A tyrosine, flanked along its helix by a methionine and a leucine and surrounded by charged side chains, marked the binding site on region 4 of sigma-70 from an unclassified Butyrivibrio. The starting design was a 65-residue minibinder that met this site with two helices. All structures and outcomes below were predicted by computation, and none was checked by experiment.

Target sequence: MITGAKTISKYRDFSNKKRVDFILKNYGSIGEYIRSYEEILCDDILEQRAIERRIDKGDTGVRVQTSEKSDPTAMVAVDRVTLEERFSLDNDSDSFMCRDFEINRDARTLKIMKRDFKYVVHAMNMLSQHDRCALGEVLCHEKTLDTIAEEKGIQYESAKMYIYRNRLKVRTLALEFIESACAC

Starting binder: PLTVDERIEAVMESFEASIDGLNELAEESGLSAEEYQERRQAINQAFDEAMAEIEEEDDEEDEEQ

Predicted structure:
């Protein structure tokens, strides 16, 4: 199972080929990783933005007149909705989430990972339903090759090649989709 | 030099040819069950090792400083 902030850093440095292989290797868990880490980044960005607002107001300038309740609660609520929308959109290429370089970089990498995962899922969906289900069960570690062979009434080695061929097909398709999107 | 994908395909093709050859030999000559399983295991081990080697080389390239 993949976890933690180091995963984003490694993913950023992967080639597109390595990214596809990483997604396939972690196919059963990467969706939950993306969702969980997005929540962490959203919280970090909002906290950083709050710090930035204090700095902009001269941060130690809390006065008795702050009893005139300049309440930032509505601004934070709008910020969260807007931020959640940005993480949902693939087409935001270079947006500033806050002033912290590393947080922005990680957020951008997570959006790229999200897009890449979508392309791998799309490639999986181009397989027939039967092939997609068999490959998916193996990638998610829900079935072994022995189980696939038994179910299909074929030799273990035939099941091994069946799965590897479909994995390679998905790998090729996903890479083509990702490379087209990058316009590299 | 072959791409990673081309190397994977070559390993898969070699594996299929070896298994097909083994099965044909078993049908023609009547290999003992022990001889068949020993050769089959060796072919599977060679495949697994070749695939692991390709994966390690790919990882090392991406993580090199």

Each variant was made from the template, the best design up to that point. All mutations were in the binder.

## Variant 1: positions 16 and 40

Mutating glutamate 16 to tryptophan and arginine 40 to histidine put the design far behind in the prediction. Glu16, on helix 1, had formed a salt bridge with target Arg165 and touched Met161, while Arg40, on helix 2, had paired with target Glu157. The variant could not be placed reliably, perhaps because these charge pairs were removed.

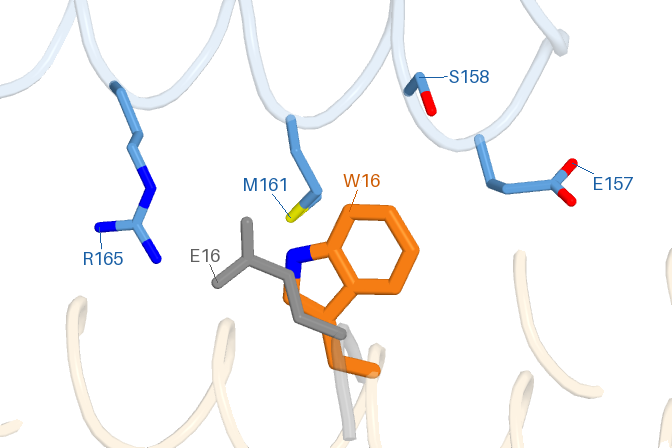
Glutamate 16 to tryptophan, with the old side chain in gray, the new one in orange and target Glu157, Ser158, Met161 and Arg165 in blue. Here and below, any dashes link polar atoms that lie close in one sampled model; the text goes by what most predictions agree on, which may be fewer bonds.

## Variant 2: position 48

Aspartate 48 to glutamine came out far behind. On helix 2, Asp48 had formed a salt bridge with target Lys160, and without it no dependable binding mode emerged. Glutamine can hydrogen-bond but is neutral, so the negative charge probably mattered.

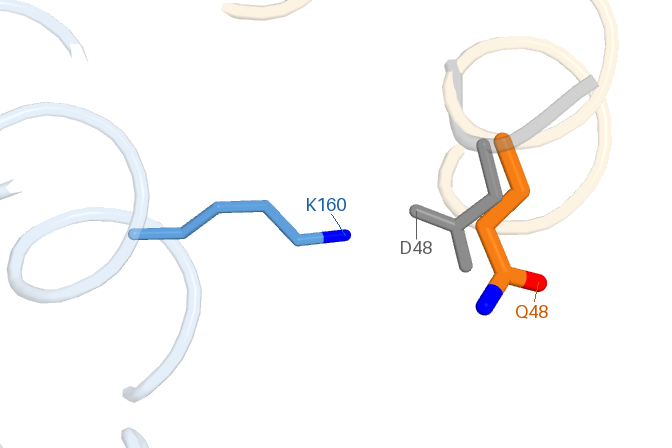
Aspartate 48 to glutamine beside target Lys160, overlaid on the template's pose.

## Variant 3: positions 8 and 58

With isoleucine 8 changed to glutamate and aspartate 58 to tryptophan, the design came out ahead. Glu8, on helix 1, kept the isoleucine's contact with target Leu168 and added a salt bridge to Arg171. On helix 2, Asp58 had sat near the similarly charged target Asp21, whereas Trp58 lay against Lys17, Asp21 and Arg171. The new charge pair, the relief of repulsion and the broad indole surface could each have helped. Both mutations entered the template.

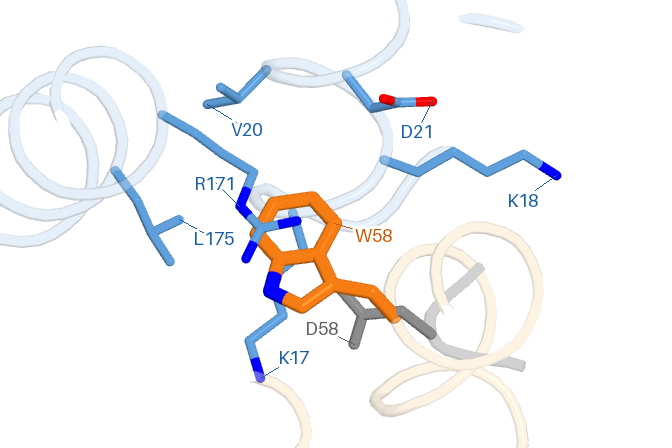
Aspartate 58 to tryptophan in the new pose, among target residues including Lys17, Lys18, Asp21 and Arg171.

## Variant 4: positions 16 and 58

Glutamate 16 to aspartate, paired with tryptophan 58 to serine, fell behind the template. Asp16 still reached target Arg165 but no longer rested on Met161. Ser58 only grazed target Lys18, giving up the tryptophan's contacts with Lys17, Asp21 and Arg171. Reduced packing by the shorter side chains was the likely cost.

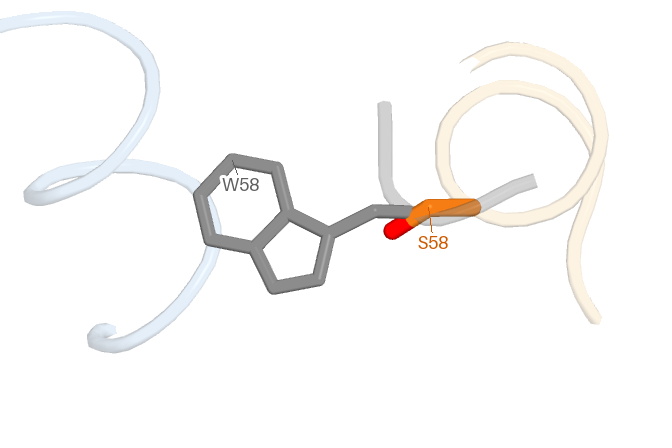
Tryptophan 58 to serine in the new pose, with no target residue near enough to draw.

## Variant 5: position 15

The prediction placed phenylalanine 15 to tyrosine behind the template. Either ring, projecting from helix 1, lay against target Glu157, Lys160 and Met161, although binder Asn44 stopped packing against Glu157 in the variant. The contacts offered little explanation; the added hydroxyl may have been awkward to accommodate.

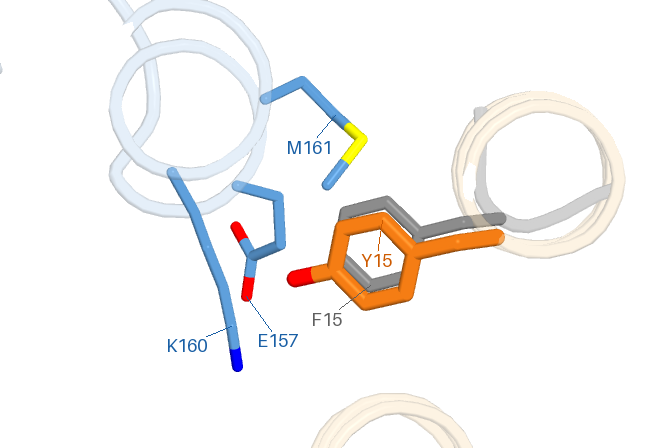
Phenylalanine 15 to tyrosine beside target Glu157, Lys160 and Met161.

## Variant 6: position 48

Changing aspartate 48 to glycine left the design far behind. Glycine had no side chain to pair with target Lys160, and the predicted complex became uncertain. Glycine can also destabilize a helix, but the similar result with glutamine pointed to the lost charge as the shared cause.

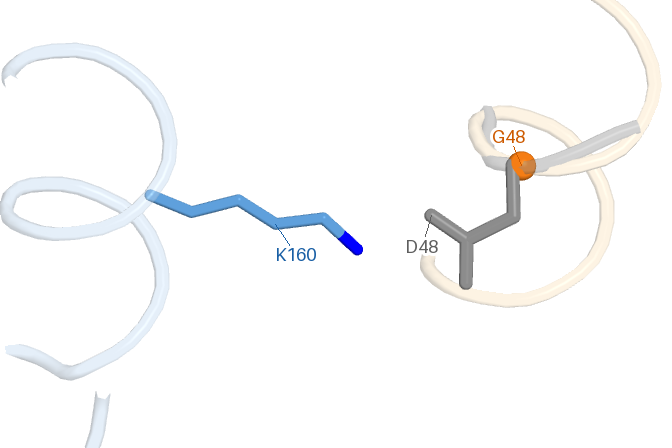
Aspartate 48 to glycine beside target Lys160, overlaid on the template's pose.

## Variant 7: position 62

Changing aspartate 62 to glutamate moved the design ahead. Near the end of helix 2, Asp62 had only brushed target Ser15 and Lys17. Glu62 settled against target Phe14 and Lys18 and hydrogen-bonded to the side chain and backbone of Ser15. With charge unchanged, the extra methylene apparently brought the carboxylate within reach of this loop. The mutation was carried forward.

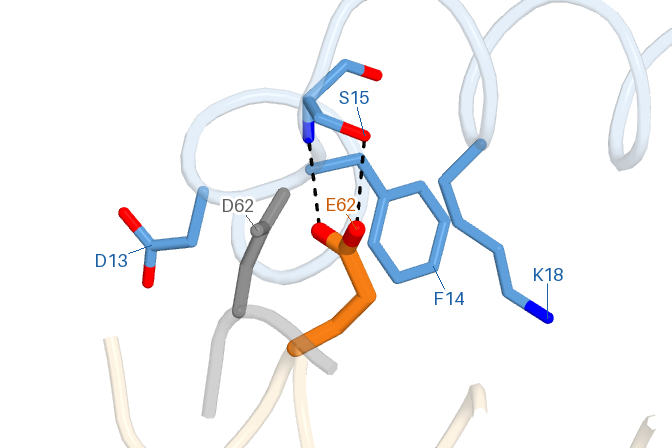
Aspartate 62 to glutamate in the new pose, with target Asp13, Phe14, Ser15 and Lys18.

## Variant 8: positions 8 and 58

Glutamate 8 to valine and tryptophan 58 to tyrosine together finished far behind. Val8 retained contact with target Leu168 but could not form the salt bridge to Arg171. Tyr58 met only target Lys17, where tryptophan had also covered Lys18, Asp21 and Arg171. Binder Glu62 lost its hold on Ser15 and Lys18, suggesting that the end of helix 2 had loosened.

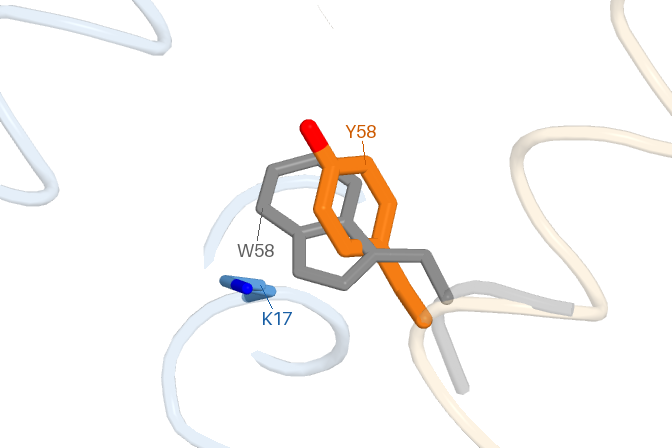
Tryptophan 58 to tyrosine in the new pose, beside target Lys17.

## Variant 9: positions 15 and 58

A variant combining phenylalanine 15 to aspartate with tryptophan 58 to tyrosine came out far behind. It had no reliable placement, so its new contacts were unknown. Aspartate would have replaced the ring against target Glu157, Lys160 and Met161 with a small side chain liable to repel Glu157. The smaller ring at position 58 may have added to the loss.

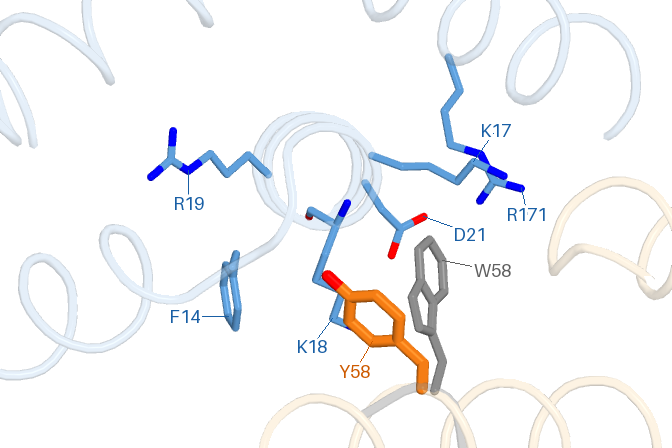
Tryptophan 58 to tyrosine overlaid on the template's pose, near target residues including Lys17, Lys18, Asp21 and Arg171.

## Variant 10: positions 5 and 8

Mutating aspartate 5 to arginine and glutamate 8 to asparagine set the design far behind. Both helix 1 acids had paired with target Arg171, and Asp5 also with Lys17. Arg5 scarcely reached target Thr172, while Asn8 stayed on Leu168 and hydrogen-bonded to Tyr164. Binder Asp59 also lost its salt bridge to Lys18. This basic patch appeared to need acidic partners.

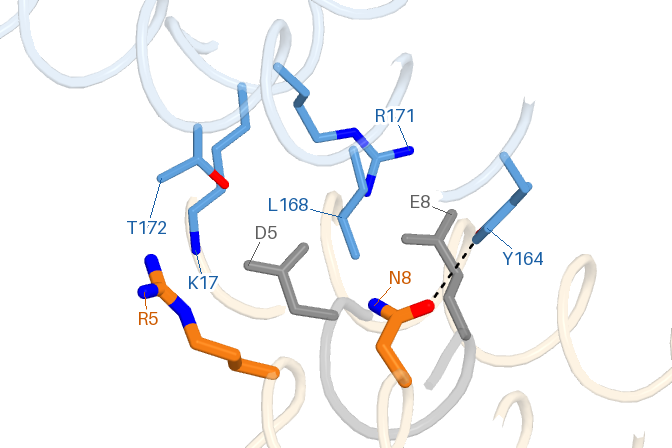
Aspartate 5 to arginine and glutamate 8 to asparagine, with target Lys17, Tyr164, Leu168, Arg171 and Thr172.

## Variant 11: positions 9 and 40

Glutamate 9 to isoleucine, together with arginine 40 to lysine, came out ahead in the prediction. Glu9, on helix 1, had made no lasting contact in the template, whereas Ile9 gave target Leu168 a hydrophobic partner. Lys40 preserved the packing and salt bridge with target Glu157. Elsewhere, binder Asp5 gained contact with Leu168 as Glu8 and Met12 lost it, binder Asn44 met Tyr156, and binder Asn23 lost its hydrogen bond to Gln155. Neither mutation could be credited alone, and both joined the template.

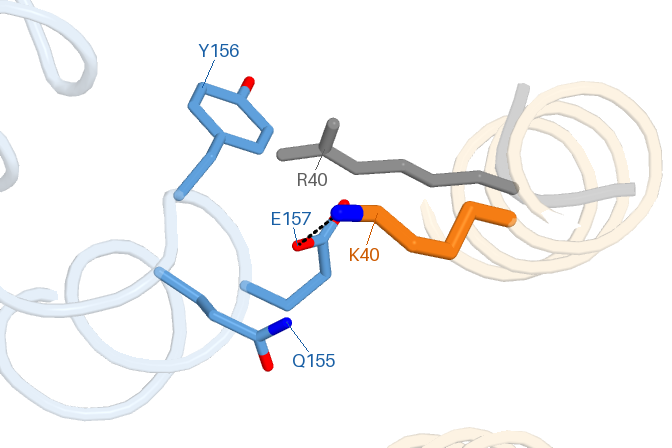
Arginine 40 to lysine beside target Gln155, Tyr156 and Glu157.

## Variant 12: positions 15 and 58

With phenylalanine 15 mutated to tyrosine and tryptophan 58 to serine, the design dropped far behind. Tyr15 kept the same target neighbours, but binder Phe47 lost contact with Met161, and Ser58 made no consistent contact. Loss of the indole's packing plausibly compounded the cost seen with Tyr15 alone.

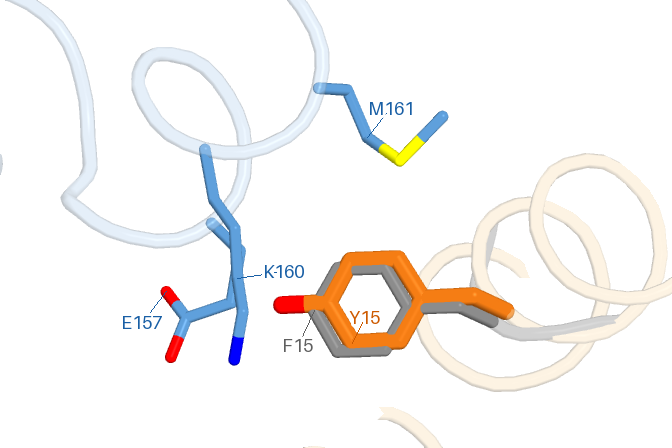
Phenylalanine 15 to tyrosine, with target Glu157, Lys160 and Met161.

## Variant 13: positions 15 and 62

Phenylalanine 15 to tyrosine plus glutamate 62 to aspartate ended behind the template. The ring's contacts were again unchanged. Asp62 still touched target Lys18 but lost Phe14 and the hydrogen bonds to Ser15, consistent with the loop requiring the longer acid.

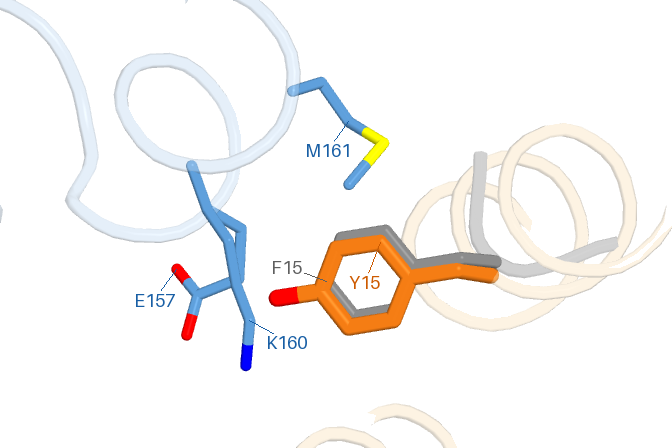
Phenylalanine 15 to tyrosine near target Glu157, Lys160 and Met161.

## Variant 14: positions 44 and 58

The prediction put asparagine 44 to lysine, combined with tryptophan 58 to tyrosine, far behind. Asn44, on helix 2, had hydrogen-bonded to target Glu157 and Lys160 and rested against Tyr156. No trustworthy arrangement was found for the variant. A long, positive side chain may have fitted poorly beside Lys160, though its effect could not be separated from that of losing Trp58.

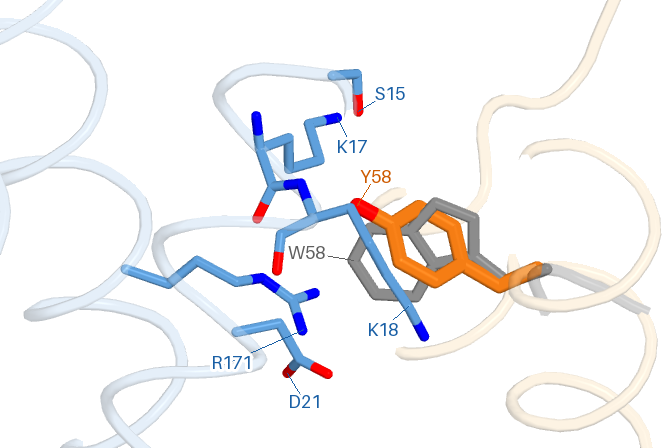
Tryptophan 58 to tyrosine overlaid on the template's pose, with target Ser15, Lys17, Lys18, Asp21 and Arg171.

## Variant 15: positions 47 and 58

Changing phenylalanine 47 to valine and tryptophan 58 to lysine left the design behind. Phe47, on helix 2, had spanned target Lys160, Met161 and Tyr164, whereas valine only skimmed Lys160. Lys58 brought a positive charge near target Arg171, which lost its salt bridge with binder Glu8. Lost packing and repulsion seemingly outweighed new contacts, such as that between binder Met12 and Lys160.

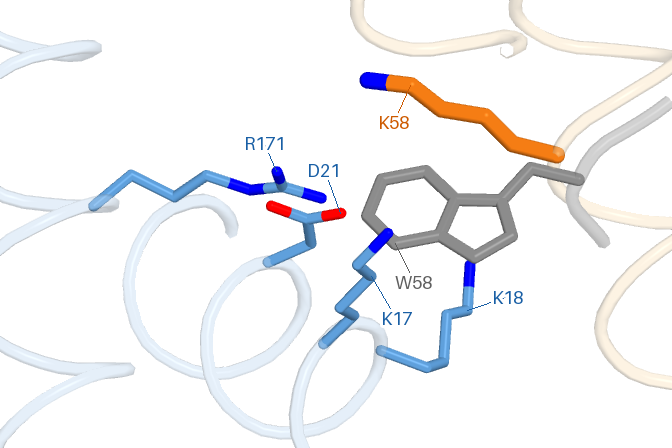
Tryptophan 58 to lysine among target Lys17, Lys18, Asp21 and Arg171.

## Variant 16: positions 44 and 58

Asparagine 44 to aspartate with tryptophan 58 to alanine came out far behind. Asp44 formed a salt bridge with target Lys160 but gave up Tyr156 and Glu157, perhaps because a carboxylate cannot donate a hydrogen bond as the amide could. Ala58 kept none of the tryptophan's contacts, so either mutation could have driven the decline.

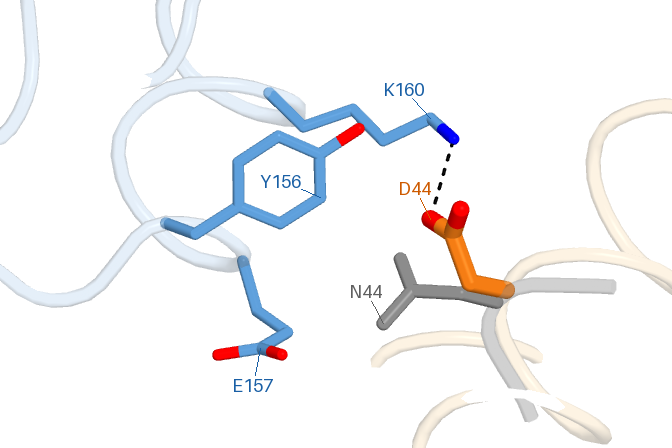
Asparagine 44 to aspartate beside target Tyr156, Glu157 and Lys160.

## Variant 17: positions 5 and 7

After mutation of aspartate 5 to valine and arginine 7 to lysine, the design fell far behind. Val5 still touched target Leu168 but lacked the salt bridges to Lys17 and Arg171, and binder Trp58 and Asp59 both lost their interactions with Lys18. Position 7, also on helix 1, made no stable target contact before or after, making the missing acid the likelier, though unproven, cause.

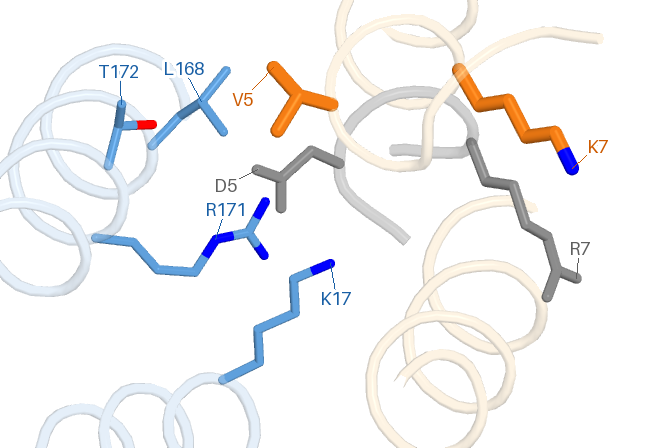
Aspartate 5 to valine and arginine 7 to lysine, with target Lys17, Leu168, Arg171 and Thr172.

## The resulting design

Variant 11 was the best overall and came out far ahead of the starting design in the prediction. It carried isoleucine 8 to glutamate, glutamate 9 to isoleucine, arginine 40 to lysine, aspartate 58 to tryptophan and aspartate 62 to glutamate.

Final binder: PLTVDEREIAVMESFEASIDGLNELAEESGLSAEEYQERKQAINQAFDEAMAEIEEEWDEEEEEQ

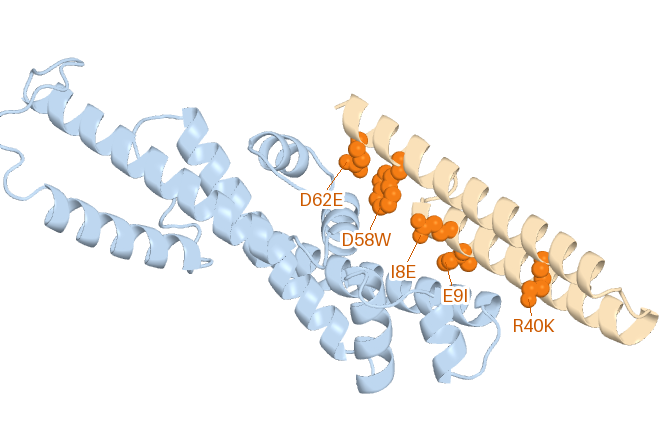
The final complex, with the target in pale blue, the binder in pale orange and the mutated side chains as orange spheres.

The predictions favored a hydrophobic centre, with binder Met12, Phe15, Phe47 and Met51 covering the surface around target Met161 and Tyr164, and Ile9 against Leu168. Around it they favored complementary charges: binder Asp5 and Glu8 facing target Arg171, Glu16 facing Arg165, Lys40 facing Glu157 and, most clearly, Asp48 facing Lys160. The preferred binder also offered an amide at position 44 for Glu157 and Lys160, a tryptophan at 58 across Lys17, Lys18, Asp21 and Arg171, and a glutamate at 62 long enough to reach Ser15.

Single mutations argued against a neutral residue at binder position 48, tyrosine at 15 and the shorter acid at 62. Less directly, paired mutations suggested avoiding loss of the acids at 5 and 8, a charge at 44, and smaller side chains at 47 or 58.